Biochemist: A phenylalanine on a helix stands out at this site on a KTSC domain-containing protein from Bifidobacterium.

The target sequence is: MSNLLEANGLRLGYTAKTVTVVEPATGFKIVFNNDGTVRSNTFPDEALPLVKGYFKRSYPFVEDARAVDREYA

The starting nanobody, numbered sequentially rather than by an antibody scheme, is: EVQLVESGGGVVQPGGSLRLSCAASGFIFSNYAMSWVRQAPGKGPEWVSSIAGRSGSTLYADSVKGRFTISRDNSKNTLYLQMNSLRPEDTALYYCAKESLGGLGFDYSSQGTLVTVSS

Structure prediction before any mutation:
Amino acid sequence: MSNLLEANGLRLGYTAKTVTVVEPATGFKIVFNNDGTVRSNTFPDEALPLVKGYFKRSYPFVEDARAVDREYA
Amino acid sequence: EVQLVESGGGVVQPGGSLRLSCAASGFIFSNYAMSWVRQAPGKGPEWVSSIAGRSGSTLYADSVKGRFTISRDNSKNTLYLQMNSLRPEDTALYYCAKESLGGLGFDYSSQGTLVTVSS
Repeated sequence: MSNLLEANGLRLGYTAKTVTVVEPATGFKIVFNNDGTVRSNTFPDEALPLVKGYFKRSYPFVEDARAVDREYA
Repeated sequence: EVQLVESGGGVVQPGGSLRLSCAASGFIFSNYAMSWVRQAPGKGPEWVSSIAGRSGSTLYADSVKGRFTISRDNSKNTLYLQMNSLRPEDTALYYCAKESLGGLGFDYSSQGTLVTVSS
């Protein structure tokens, strides 16, 4: 899994099919499918709106990185 | 070789504005997300803002939202940070950083330019 962005205490990584958000300070982790559905999650329920919001706002960063990967793959 | 050279720091009064620039060379600028990071005296690094390479999407730390604006000009290989409504707690060494495409976070950063906000 490639790490792409580290912001607000969250680290964002991606594969061709998934996006992962990790909070290194706690070890909490959520894995999203490309369509935004959750594959797995260890974040507390009360944090989910913030983490999902972060996923949505950061997704263009993932799309850019995947596009570059395809051009140089 | 990758080079990042920032400028625009200085001393301003609270409520003032500064614009930082970061000139990039040695890589295809438009392929990479870029970030501003700051380090206040006696503290660890604090992420400020990021901008995606191709889409231009932006992210901001809560502490600077509404006051700072990140931008880039891919034709000039230059990253900018417009800082408005500056406060004493914004005093820090500011540096720009290049995001990695498959590695861990930042793989290169600049030396930094000092911003001092003091009355």

How do they meet?

Structural biologist: All the structures and outcomes here are computed rather than measured, so real binding may differ. That phenylalanine, target F61, lies against binder A33, S50, A52 and L59. In the binder's CDR2 loop, R54 and S55 hydrogen-bond to target D64, and R54 forms a salt bridge with target E71.

Biochemist: Take that as the template, our best design so far. Imagine a candidate differing only by L101→F in CDR3. How would its affinity compare?

Structural biologist: Predicted affinity is comparable, so the template stays. Either side chain rests against target V68, and the ring finds no additional partner.

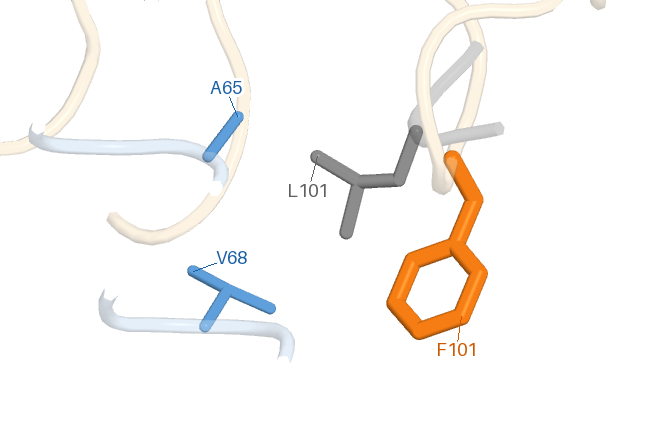
L101→F near target A65 and V68, with the old side chain gray, the new one orange and target residues blue. Only one of the repeated predictions is pictured each time, with dashes for its possible hydrogen bonds; the text counts only contacts that most of the models share.

Biochemist: True or false: S50→I/E99→L weakens binding.

Structural biologist: True, it is predicted to be far weaker. Binder S50 sits against target F61, while E99 grazes target L4 and E6. The candidate has no reliable pose. Isoleucine may crowd F61, but either mutation could be responsible.

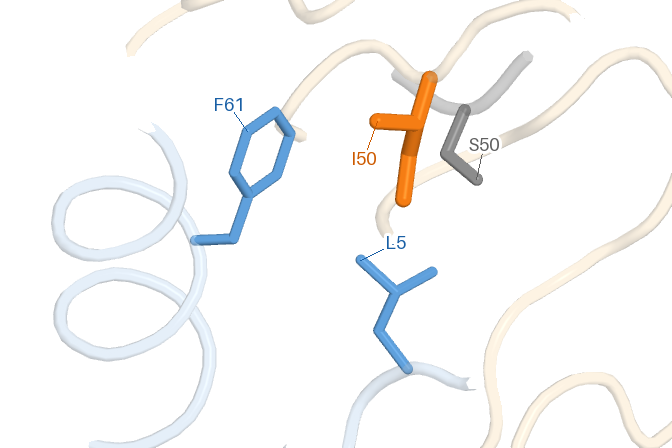
S50→I beside target L5 and F61.

Biochemist: Would S100→I/G105→A, both in CDR3, change binding?

Structural biologist: No, essentially no change is expected. Binder S100 only brushes target L4, and neither replacement makes a lasting contact, so the added hydrophobic surface seems unused.

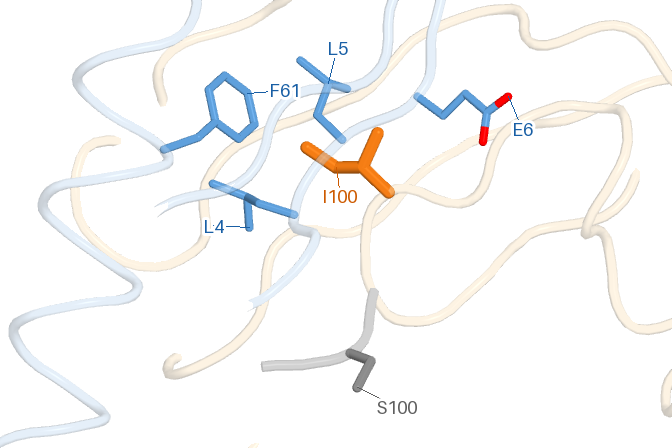
S100→I near target L4, L5, E6 and F61, with the old binder laid onto the new pose.

Biochemist: Picture the template with I28→T/G103→T. How does affinity compare?

Structural biologist: It is predicted to be roughly unchanged. Binder position 28 skims target Y72 either way, and T103 now grazes target E6. The pose shifts, adding a backbone hydrogen bond between binder S100 and target E6 and bringing binder L101 against target N3 and L4. The contacts don't explain why this brings no gain.

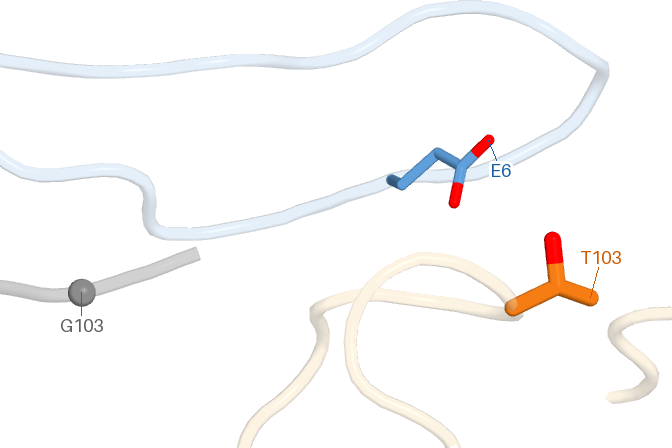
G103→T beside target E6.

Biochemist: True or false: L101→G/G102→K makes a weaker binder.

Structural biologist: False; modelled binding barely shifts. Binder position 101 trades packing against target V68 for a backbone hydrogen bond to target Y14. Binder K102 lightly touches target S2, Y14 and D69, where glycine had no steady partner. These changes may offset one another.

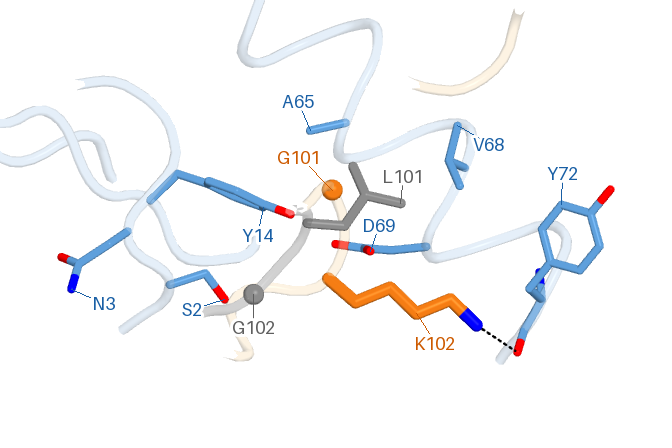
L101→G/G102→K with target residues including S2, Y14, V68 and D69.

Biochemist: Would R54→S/G103→Q bind any differently?

Structural biologist: Yes, more weakly in the prediction, with no dependable pose. Binder R54 lies against target D64 and V68 and pairs with E71, whereas binder G103 has no stable contact. Losing arginine's reach and charge is a plausible cause, though the mutations aren't separated.

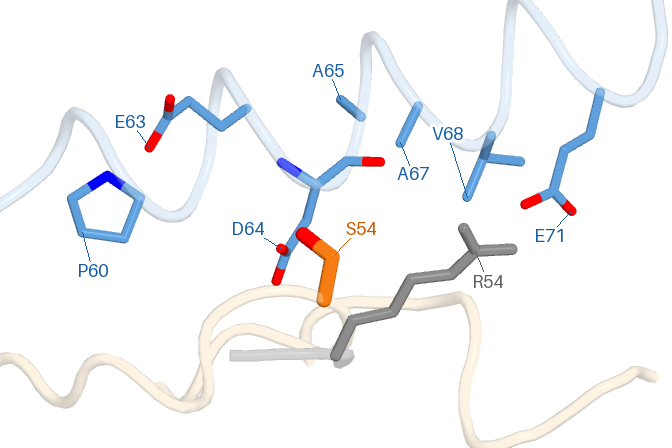
R54→S laid onto the template's pose, near target residues including D64, V68 and E71.

Biochemist: Suppose the candidate carries G53→E/G105→A. What happens to affinity?

Structural biologist: Predicted affinity is far lower, and the binder's placement becomes uncertain. Binder G53 just reaches target D64, so glutamate could bring both crowding and charge repulsion. G105→A appeared harmless in another pairing, which points toward position 53 without proving it.

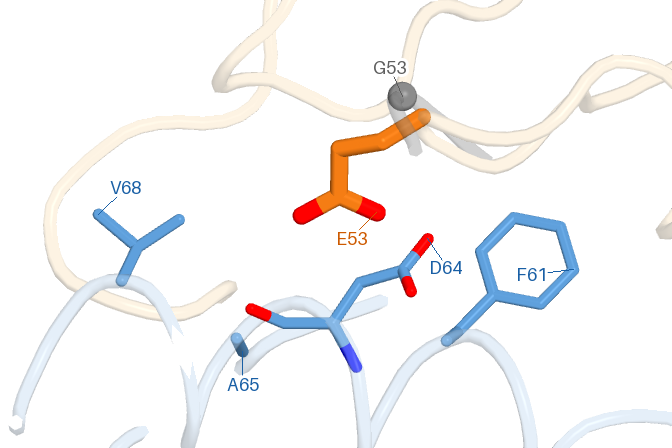
G53→E laid onto the template's pose, near target F61, D64, A65 and V68.

Biochemist: True or false: S50→W/L104→Y weakens binding.

Structural biologist: True, the computed loss is large, and no convincing pose emerges. Binder L104 has no steady contact, but S50 touches target F61. Both candidates that enlarge position 50 fare badly, suggesting little room there, although each carries a second mutation.

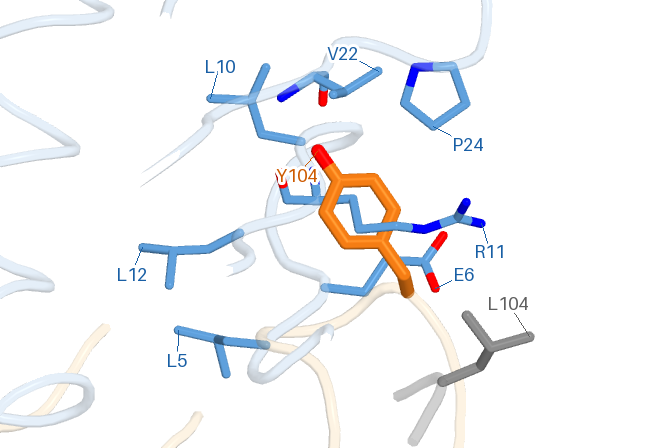
L104→Y laid onto the template's pose, near target residues including L5, E6, L10 and R11.

Biochemist: Would F106→A alter binding?

Structural biologist: No, predicted binding is essentially the same. Neither the ring nor the methyl group at this CDR3 position holds a target contact.

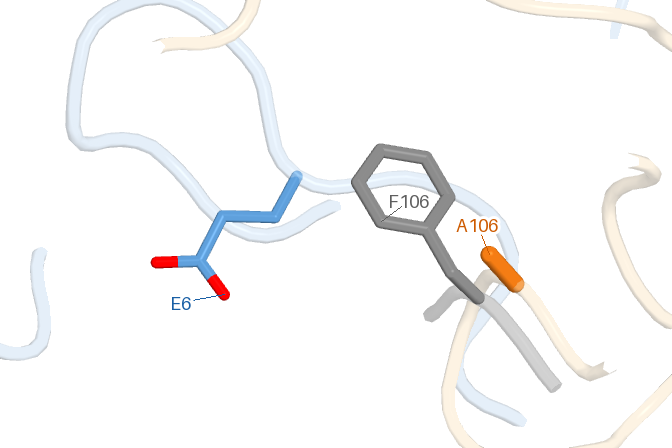
F106→A with target E6.

Biochemist: Imagine G102→R alone. How does that compare?

Structural biologist: Expected affinity is comparable, so the starting design remains the template. Arginine gains a salt bridge to target D69 where glycine had no regular partner. Perhaps the cost of desolvating the charges cancels the attraction.

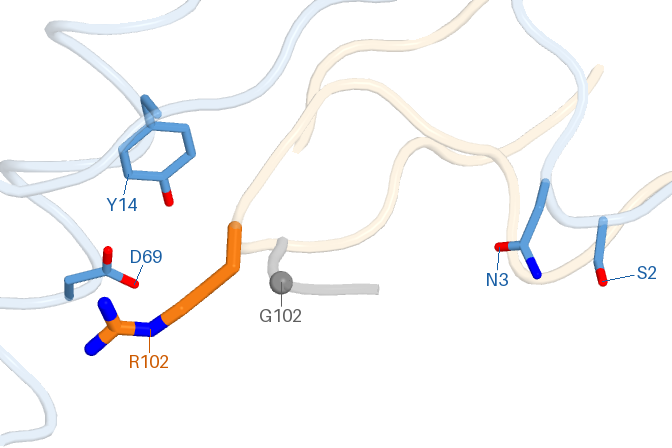
G102→R near target S2, N3, Y14 and D69.

Biochemist: True or false: S30→R/G53→A makes a weaker binder.

Structural biologist: False, it is predicted to bind more strongly and becomes the template. The pose shifts, and binder A53 makes a backbone hydrogen bond to target D64, which glycine only brushed. In CDR1, R30 grazes target E71 and Y72, where serine made no lasting contact. Alanine may steady the loop and arginine may suit the acidic surface, but neither can take sole credit.

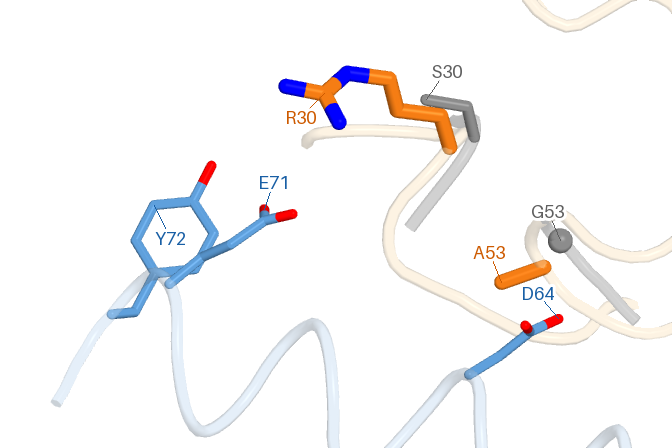
S30→R/G53→A near target D64, E71 and Y72.

Biochemist: Would S57→A bind differently from this template?

Structural biologist: Yes, more strongly by prediction, and it is carried forward. Binder S57 rests on target P60, while alanine meets both P60 and F61. Dropping the hydroxyl probably makes a better match for those nonpolar rings.

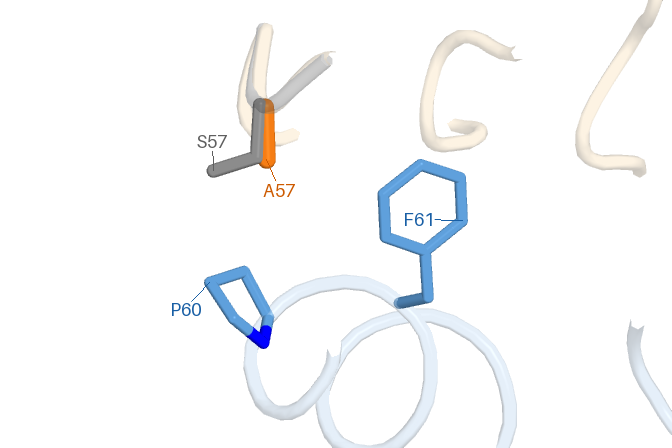
S57→A beside target P60 and F61.

Biochemist: Consider a candidate differing only by R54→H. Where does its affinity stand?

Structural biologist: Far lower, the prediction says. Histidine loses the salt bridge to target E71 and scarcely reaches target D64, and binder S55 loses its hydrogen bonds to D64 too. Binder W47 also leaves target N8. New contacts from binder A53, D62 and L101 to target D64, N8 and L4, respectively, apparently cannot compensate.

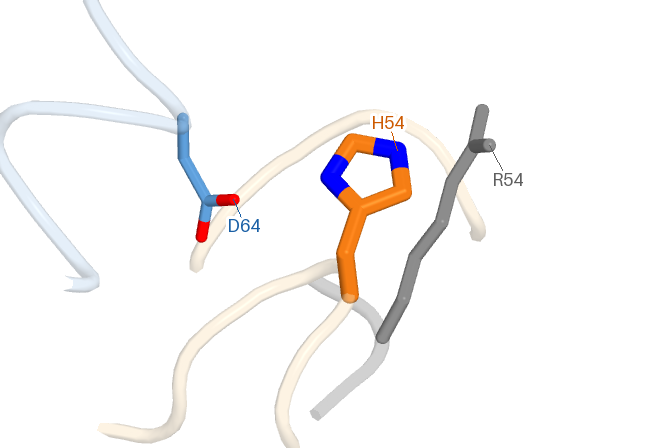
R54→H beside target D64, with the old binder laid onto the new pose.

Biochemist: True or false: S100→G/F106→A weakens binding.

Structural biologist: False, modelled binding is stronger, and both mutations join the template. Binder G100 brushes target N3 as well as the L4 that serine grazed, while binder position 106 still lacks a steady partner. These contacts don't explain the gain. F106→A alone was neutral on the starting design, so glycine's flexibility or the combination may help CDR3 settle.

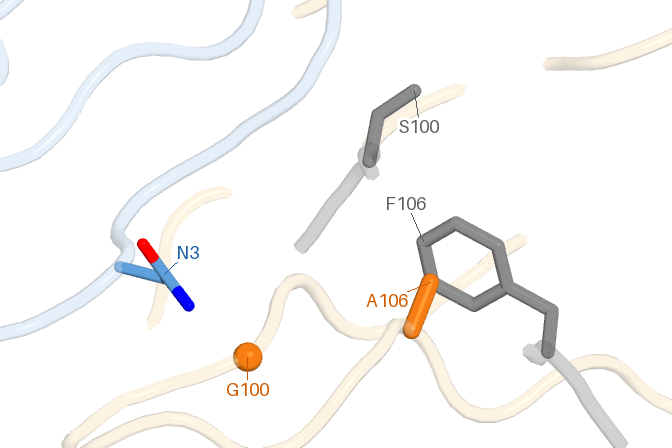
S100→G/F106→A with target N3, the old binder laid onto the new pose.

Biochemist: Would R54→H change binding on this updated template?

Structural biologist: Yes, it is expected to bind far more weakly, so arginine stays. This time histidine keeps the backbone hydrogen bond and packing with target D64, yet still lacks the salt bridge to target E71. That suggests the long, positive side chain itself matters.

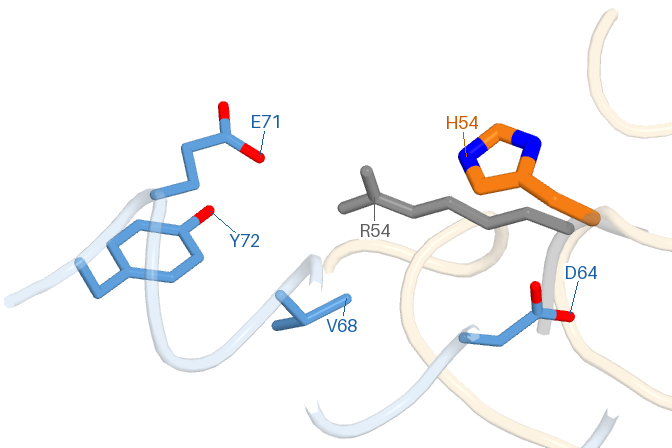
R54→H near target D64, V68, E71 and Y72.

Biochemist: Imagine the template with L59→Y/G103→R. How would affinity compare?

Structural biologist: Computed affinity is far lower, with no trustworthy pose. Binder L59 nestles against target R57 and F61, and binder G103 skims target N3. Tyrosine may fit poorly in leucine's place, or arginine may disturb CDR3; the two effects can't be told apart.

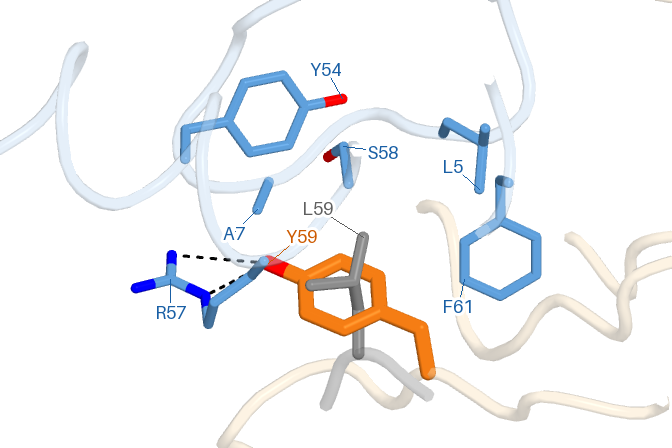
L59→Y near target residues including Y54, R57, S58 and F61.

Biochemist: Which design comes out best overall?

Structural biologist: The one carrying S30→R/G53→A/S57→A/S100→G/F106→A. It is predicted to bind far better than the start, with a confidently modelled interface.

Its sequence is: EVQLVESGGGVVQPGGSLRLSCAASGFIFRNYAMSWVRQAPGKGPEWVSSIAARSGATLYADSVKGRFTISRDNSKNTLYLQMNSLRPEDTALYYCAKEGLGGLGADYSSQGTLVTVSS

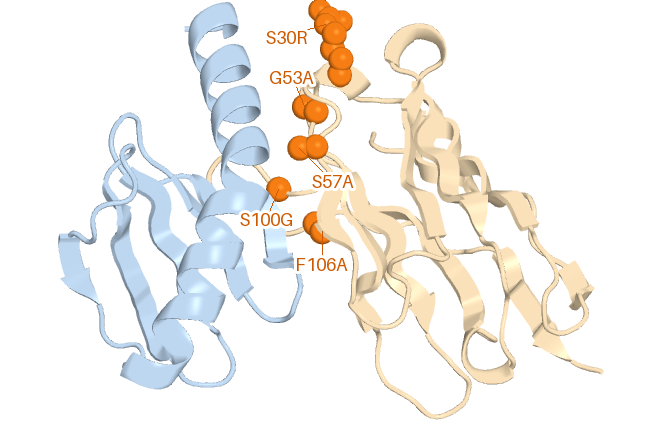
The final complex, with the target pale blue, the binder pale orange and side chains that differ from the start as orange spheres.

Biochemist: So what does this target want from a binder?

Structural biologist: The predictions favor a close fit around target F61, made from small side chains at binder A33, S50, A52 and A57 together with L59. They also favor hydrogen bonds from binder A53, R54 and S55 to target D64, and especially an arginine at 54 that reaches target E71. Around this core, binder N31 meets target V68, binder W47 meets target A7 and N8, and binder E99 meets target L5.

They disfavor histidine at binder position 54. Less certainly, since those mutations come in pairs, they disfavor serine there, bulk at 50, an acidic residue at 53 and tyrosine at 59. Adding larger side chains or extra contacts in CDR3 offers no predicted gain in these candidates.